Nanobody edits against a HEPN domain protein

The target is a HEPN domain-containing protein from Euryarchaeota: MGDEEILMEKAVRKLEAARTLCEHGFYGDAVSRAYYAMFFAARALLSRRNIYPKTHRGLISQFGLKFVKNGGFQKEIFDILLRAYEDREEADYGILSEIDQKEAIIIIKGALKFVEECKTFR

The starting binder is a nanobody: EVQLVESGGGLVQPGGSLRLSCAASGFPISSGYWSWVRQAPGKGLEWIGRIGMFGYIRYNPSLQSLVTISRDNSKNTLYLQMNSLRAEDTATYYCARREGVGSSIIYWGQGTTVTVSS

Co-folded model of the target and the binder:
Amino acid sequence: MGDEEILMEKAVRKLEAARTLCEHGFYGDAVSRAYYAMFFAARALLSRRNIYPKTHRGLISQFGLKFVKNGGFQKEIFDILLRAYEDREEADYGILSEIDQKEAIIIIKGALKFVEECKTFR
Amino acid sequence: EVQLVESGGGLVQPGGSLRLSCAASGFPISSGYWSWVRQAPGKGLEWIGRIGMFGYIRYNPSLQSLVTISRDNSKNTLYLQMNSLRAEDTATYYCARREGVGSSIIYWGQGTTVTVSS
């Protein structure tokens, strides 16, 4: 089983966790899991190019460059990754910031699309 | 060294509008997480909203229809536009910066006071 398959399996499991957390009212945690689903799916695609970023910002930058700017990955779907990164960072470390149900649903729906686009991306 | 200076406060009538400014130095306004927070007399801190490192804006849902956060990178300035002001919006308004990337260190301005009264 190659790196890409393992990473994609992790992405799917994180999506399942995100939905469960959201259903139980844990919206910040749900967004965090959805972010990591996209993170692992992005790593899976980058592994095709033998690119293994050491930081979250490095991953986002390389993915944007290789697949969005210079490839056919949809920018609108990529932007969900960026939005989720900010939401996660602020939920974990920010000032009195709360993630509501509406935002969690937007991020989870976007993460599903992100992971599906990664699975079908040539 | 990071310094944040709020301005634009003052006396305003109910229903009026104000734009607050936060002049920043030490870091570009385009880096990190920038927030507006307010404190009414005798009350705790109330988060208003933030603009993140990628430019996405989140608002306190109870205030979202009344406020708009923006920034001007060329002036290194964060803005808070407030509309339809009410007496309960009387508060000291602070801007704050957090670097992000797992850091919980927060830089605060000294605040600017808004009084909504007839």
């Amino acid at each position: 089983m190659g790196d890409e398959e393992i990473l994609m399996e992790k992405a799917v499991r994180k999506l399942e966790a995100a939905r469960t957390l959201c259903e139980h009212g844990f919206y910040g945690d749900a967004v965090s899991r959805a972010y990591y689903a996209m993170f692992f799916a992005a790593r899976a695609l980058l592994s095709r190019r033998n690119i293994y970023p050491k930081t979250h910002r490095g991953l986002i930058s390389q993915f944007g460059l290789k697949f969005v700017k210079n490839g056919g990955f949809q920018k609108e779907i990529f932007d969900i990754l960026l939005r989720a990164y900010e939401d996660r960072e602020e939920a974990d470390y920010g000032i009195l910031s709360e993630i509501d149900q509406k935002e969690a649903i937007i991020i989870i729906k976007g993460a599903l699309k992100f992971v599906e686009e990664c699975k079908t991306f040539r | 060294e990071v310094q944040l200076v709020e301005s634009g406060g003052g006396l305003v009538q109910p229903g009026g509008s104000l734009r607050l400014s936060c002049a920043a130095s030490g870091f570009p306004i385009s880096s990190g997480y920038w927030s507006w927070v307010r404190q009414a007399p005798g009350k705790g801190l109330e988060w208003i909203g933030r603009i993140g490192m990628f430019g996405y804006i989140r608002y306190n849902p109870s205030l979202q229809s009344l406020v708009t956060i923006s920034r001007d990178n060329s002036k290194n300035t964060l803005y808070l536009q407030m509309n339809s002001l009410r007496a309960e919006d009387t508060a000291t308004y602070y801007c704050a910066r957090r670097e992000g990337v797992g850091s919980s260190i927060i830089y605060w301005g000294q605040g600017t006071t808004v009084t909504v009264s007839s």

Residues are numbered sequentially along each chain, not by an antibody scheme. The target's site is largely helical and rich in acids, including E86, D87, E89 and E90. It also offers basic R57 and R83, nonpolar surface at I60, L82 and Y85, and a loop bearing I95 and L96. All structures and binding effects here are computed, and none is measured.

Problem. The starting design is the running best as the first round opens. What follows from R58V/S103F, which removes a charge from the binder's CDR2 and adds a ring to CDR3?

Solution. The pair is expected to reduce affinity greatly. Binder R58 forms salt bridges with target D100 and E103, despite lying near R83, while S103 only grazes target E89 and Y93. The variant cannot be placed reliably, so lost charge pairing and added bulk both remain possible causes.

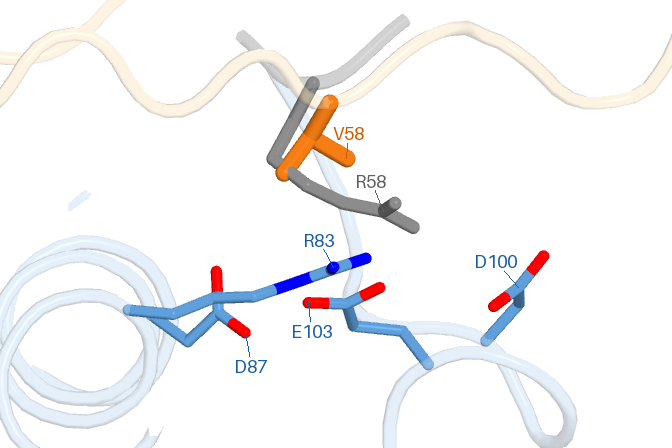
R58V near target R83, D100 and E103, with the old side chain gray, the new one orange and target residues blue. Each close-up shows one of several predicted models, with close polar atoms joined by dashes; a bond that most other predictions lack is treated as absent in the text.

Problem. How does the binder fare with F54E/G102P, an acid in CDR2 and a proline in CDR3?

Solution. It scores far below the running best, with no dependable binding geometry. Binder F54 rests against target I60, L82, Y85 and E86, and the G102 backbone hydrogen-bonds to target E89. Glutamate may be repelled by E86, and proline has no amide hydrogen to donate, so either edit could be responsible.

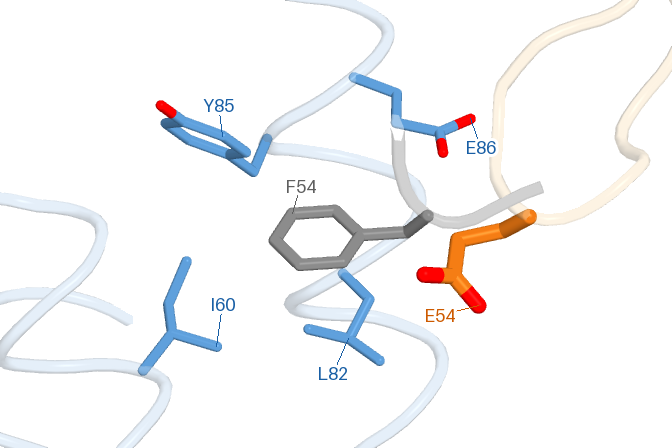
F54E with target I60, L82, Y85 and E86.

Problem. Suppose both edits fall in CDR3. What does R98H/G102Y do?

Solution. This variant comes out far behind in the prediction, and its placement is uncertain. Binder R98 pairs with target E89 and E90 and hydrogen-bonds to the backbone of Y93. Shorter, mostly neutral histidine probably cannot do the same, and tyrosine may not fit where glycine sits. The effects cannot be separated.

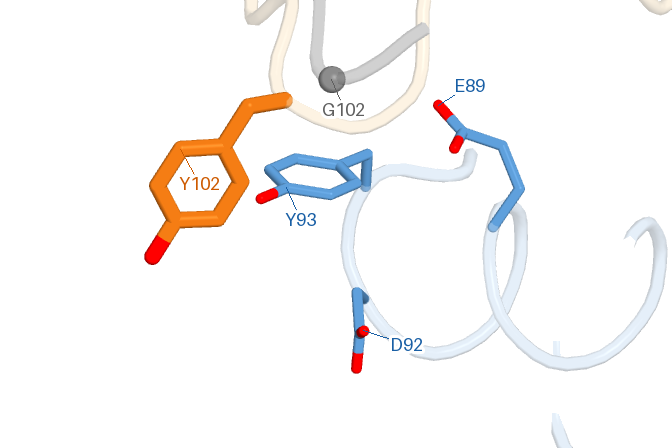
G102Y, overlaid on the earlier design's pose, with target E89, D92 and Y93.

Problem. Y56N trades a CDR2 ring for a small amide. Which way does the prediction move?

Solution. The edit is computed to be strongly unfavorable. Binder Y56 lies against target L82, R83 and E86 and hydrogen-bonds to the backbone of D79. No trustworthy complex emerges with asparagine, which is probably too small to cover that surface.

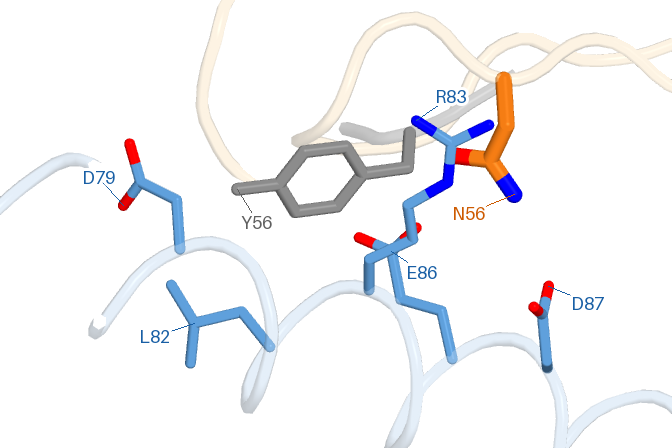
Y56N with target D79, L82, R83 and E86.

Problem. What happens when M53A trims another CDR2 side chain to a methyl group?

Solution. Predicted affinity falls sharply, and the start remains the running best. Binder M53 contacts target R57 and Y85, while its backbone bonds to E86. Alanine presumably falls short of the first two, although the variant's position is too uncertain to confirm this.

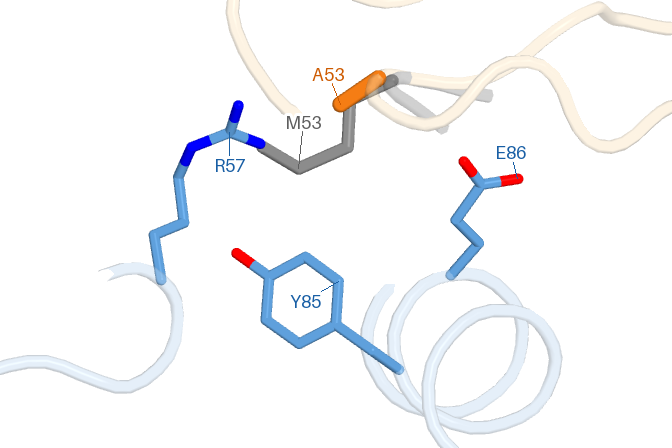
M53A with target R57, Y85 and E86.

Problem. Back at binder position 56, what is the effect of Y56F, which removes just the hydroxyl?

Solution. It scores above the start and becomes the running best. The hydrogen bond to target D79 disappears, but the ring fits against D79, L82, R83 and E86, and binder R50 gains a salt bridge to target E90. Taken with Y56N, this suggests that the ring is the useful part of tyrosine here.

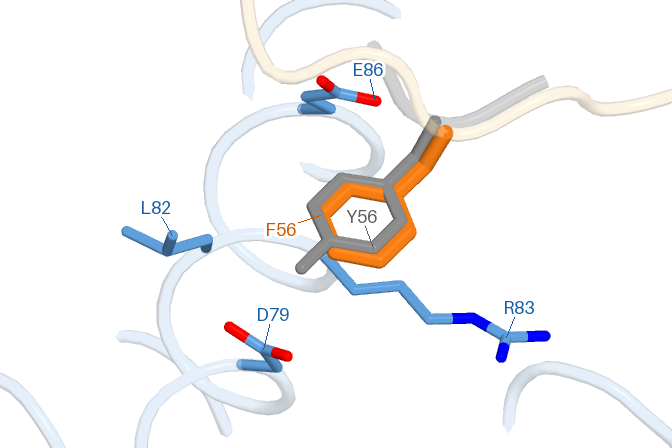
Y56F with target D79, L82, R83 and E86.

Problem. V101D puts a negative charge in CDR3. How does this site receive it?

Solution. The edit is expected to enhance affinity and is carried forward. Valine offers only a backbone hydrogen bond to target E89. Aspartate keeps it, adding a salt bridge to target R57 and a hydrogen bond to Y85. These apparently outweigh repulsion from nearby E89, so even an acidic surface can suit an acid aimed at a basic residue.

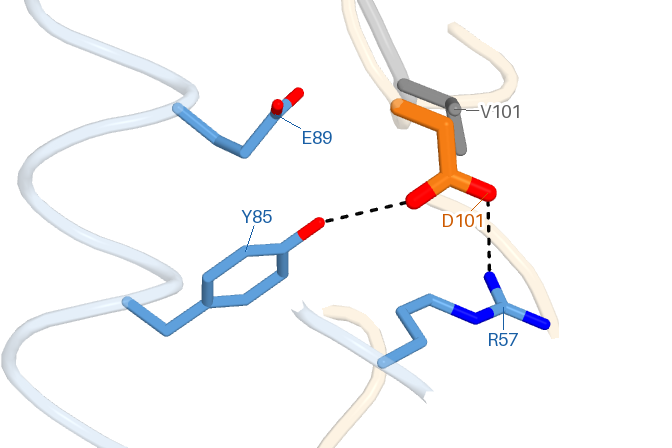
V101D with target R57, Y85 and E89.

Problem. What comes of M53I/G100P, a branched side chain in CDR2 together with a proline in CDR3?

Solution. The pair comes out ahead in the prediction, and both edits join the running best. Binder I53 keeps methionine's contacts with target R57, Y85 and E86, and P100, like glycine, hardly meets the target. Elsewhere, binder Y33 gains a hydrogen bond to target E89, and binder R58 bonds to target E90 and the E98 backbone, while Y33 and R50 lose some packing. Stiffer loops may help, but neither edit can be credited alone.

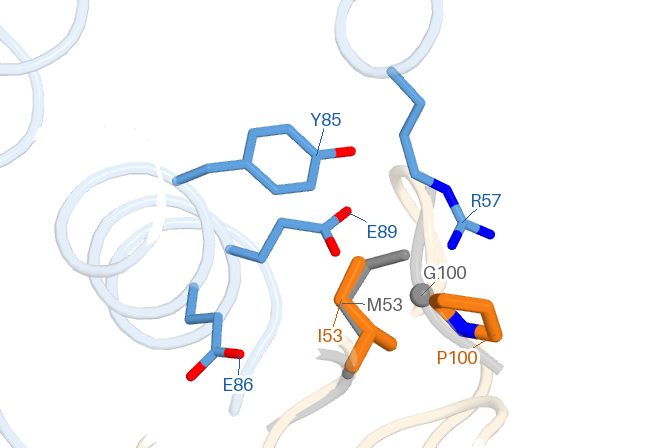
M53I/G100P with target R57, Y85, E86 and E89.

Problem. And what of a proline at the next CDR3 position, D101P?

Solution. It scores below the running best. Proline merely brushes target E89, giving up the backbone bond there and aspartate's links to R57 and Y85. Binder R98 gains salt bridges to target E89 and E90, seemingly too little to compensate.

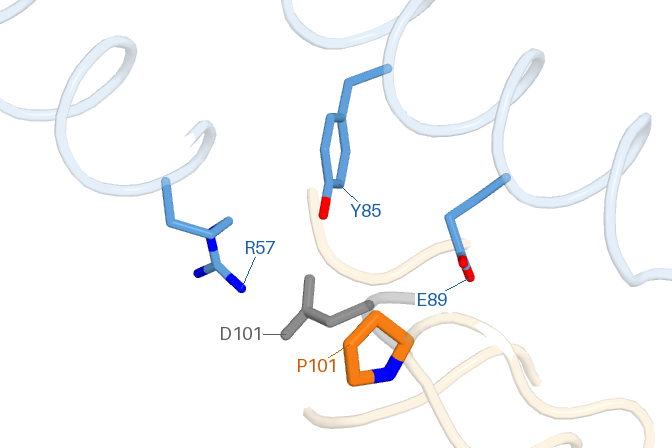
D101P with target R57, Y85 and E89.

Problem. P100N makes CDR3 more polar. Where does this round land?

Solution. The edit is computed to be unfavorable. Both residues only skim target R57 and E89, so direct contacts do not explain it. Binder Y33 and R58 lose their hydrogen bonds to target E89 and E98, although R58 gains a salt bridge to target D100. Proline may therefore act through loop shape.

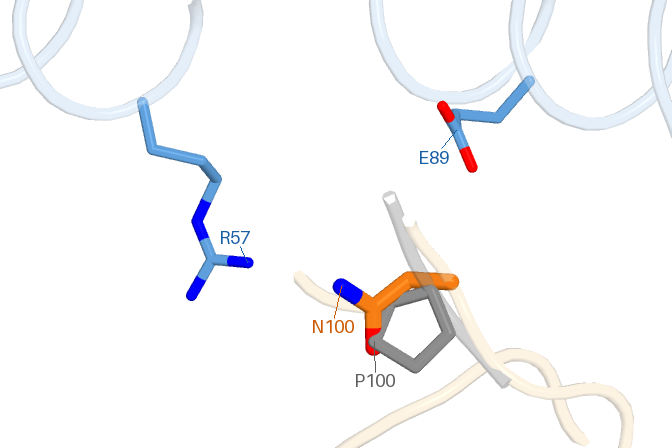
P100N with target R57 and E89.

Problem. F54L swaps an aromatic CDR2 side chain for an aliphatic one. How do they compare?

Solution. Leucine comes out far behind in the prediction. It still meets target L82, Y85 and E86 but no longer reaches I60. Binder Y33 also loses its hydrogen bond to target E89, and binder R50 and R58 their salt bridges to E90. Being nonpolar seems insufficient without the ring's reach and shape.

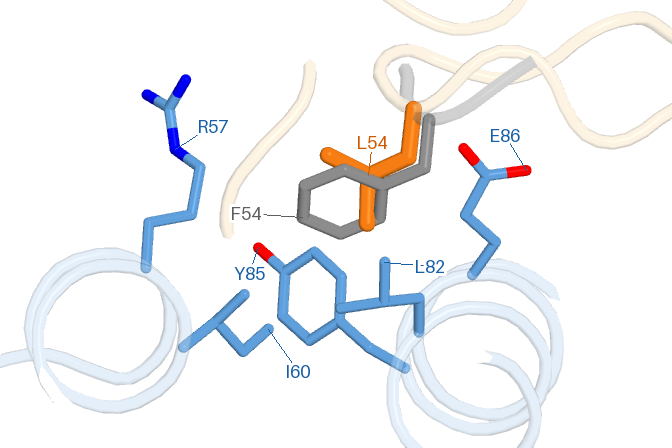
F54L with target I60, L82, Y85 and E86.

Problem. What does a neutral polar residue do at the same position, as in F54N?

Solution. A large loss of affinity is predicted. Asparagine keeps contact with target L82 and E86, including the backbone hydrogen bond, but loses I60 and Y85. Each replacement of binder F54 is consistent with a patch that prefers a large nonpolar ring.

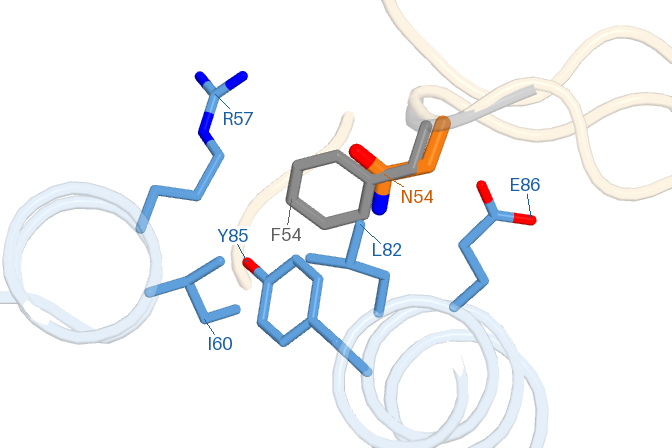
F54N with target I60, L82, Y85 and E86.

Problem. Turning to CDR1, what follows when Y33F removes a hydroxyl there?

Solution. The edit is expected to reduce affinity. The ring still lies against target E86 and E89 and now touches E90, but its hydrogen bond to E89 is gone. Binder R58 also shifts from target E90 to D100 and E103. Unlike the hydroxyl at position 56, this one appears worth keeping.

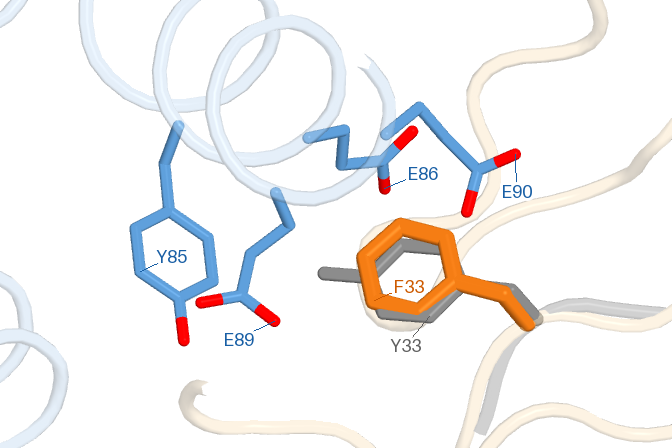
Y33F with target E86, E89 and E90.

Problem. G52V/D101K adds a side chain in CDR2 and reverses a charge in CDR3. What is the result?

Solution. The variant scores far below the running best and has no reliably modelled complex. Lysine would face target R57, aspartate's salt-bridge partner, with a like charge. Binder G52 has only marginal contact with target E86, but valine could crowd the loop. Either edit might account for the drop.

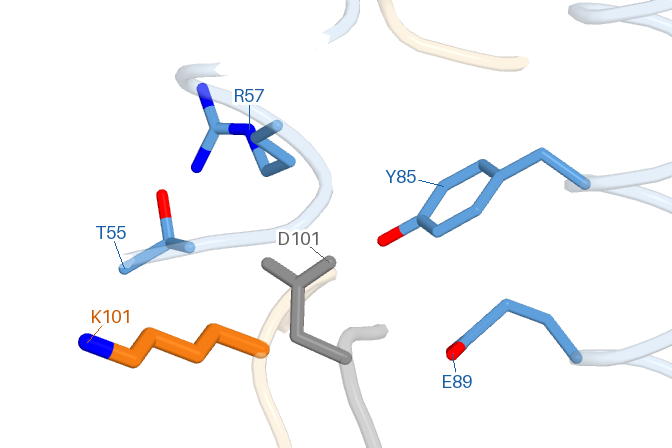
D101K with target R57, Y85 and E89.

Problem. How does I106Y, a larger residue near the end of CDR3, affect the design?

Solution. It is computed to be favorable and enters the running best. Isoleucine touches only target I95, whereas tyrosine covers I95 and L96 and hydrogen-bonds to the I95 backbone. A ring with a polar tip plausibly suits a loop offering both greasy side chains and an accessible backbone.

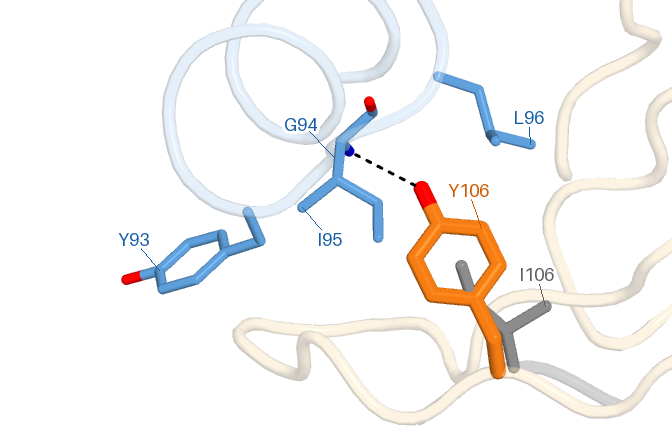
I106Y with target G94, I95 and L96.

Problem. What about Y33E/F56M, an acid in CDR1 with a flexible nonpolar chain in CDR2?

Solution. The pair falls behind in the prediction and is not kept. Binder E33 loses tyrosine's packing and hydrogen bond and sits near the like charge of target E90. Binder M56 retains target L82, R83 and E86 but misses D79, and binder R50 loses salt bridges to target E86 and E90. Each edit's share is unknown.

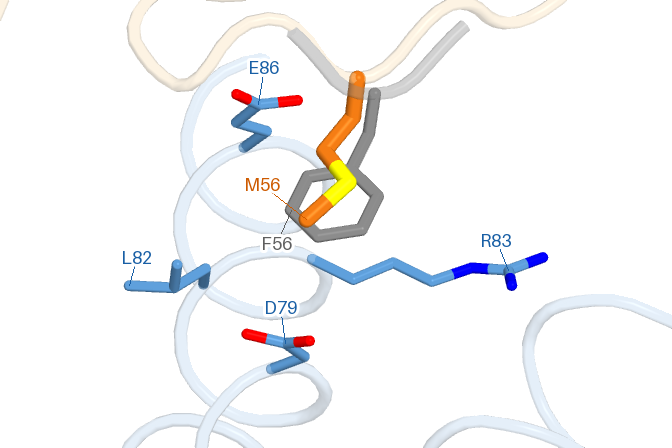
F56M with target D79, L82, R83 and E86.

The best design overall carries M53I/Y56F/G100P/V101D/I106Y and scores far above the start, with a confidently predicted interface. Its sequence is: EVQLVESGGGLVQPGGSLRLSCAASGFPISSGYWSWVRQAPGKGLEWIGRIGIFGFIRYNPSLQSLVTISRDNSKNTLYLQMNSLRAEDTATYYCARREPDGSSIYYWGQGTTVTVSS

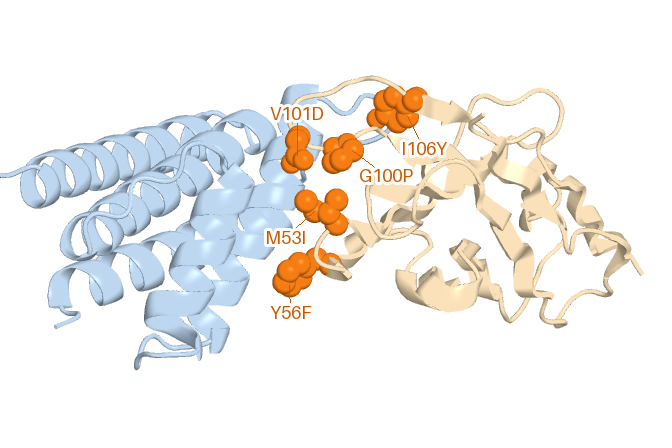
The final complex, with the target pale blue, the binder pale orange and side chains that differ from the start as orange spheres.

What, then, does this target want from a binder? The predictions favor a nonpolar CDR2 whose backbone, from 53 to 56, hydrogen-bonds to target E86. That means a substantial side chain such as isoleucine at 53 and phenylalanines at 54 and 56. Around this core they favor binder Y33 bonding to target E89, binder R50 and R58 facing the target's acids, and binder D101 meeting target R57 and Y85. Binder W47, Y106 and W108 cover the target loop around L96, and proline is preferred to asparagine at binder position 100.

The predictions argue against shrinking binder residues 53, 54 or 56 to small side chains, using leucine at 54, removing the hydroxyl at 33, or putting proline at 101. Acids at 33 or 54, lysine at 101, and replacements of G52, R58, R98 or G102 also look unfavorable, though that evidence comes only from paired edits.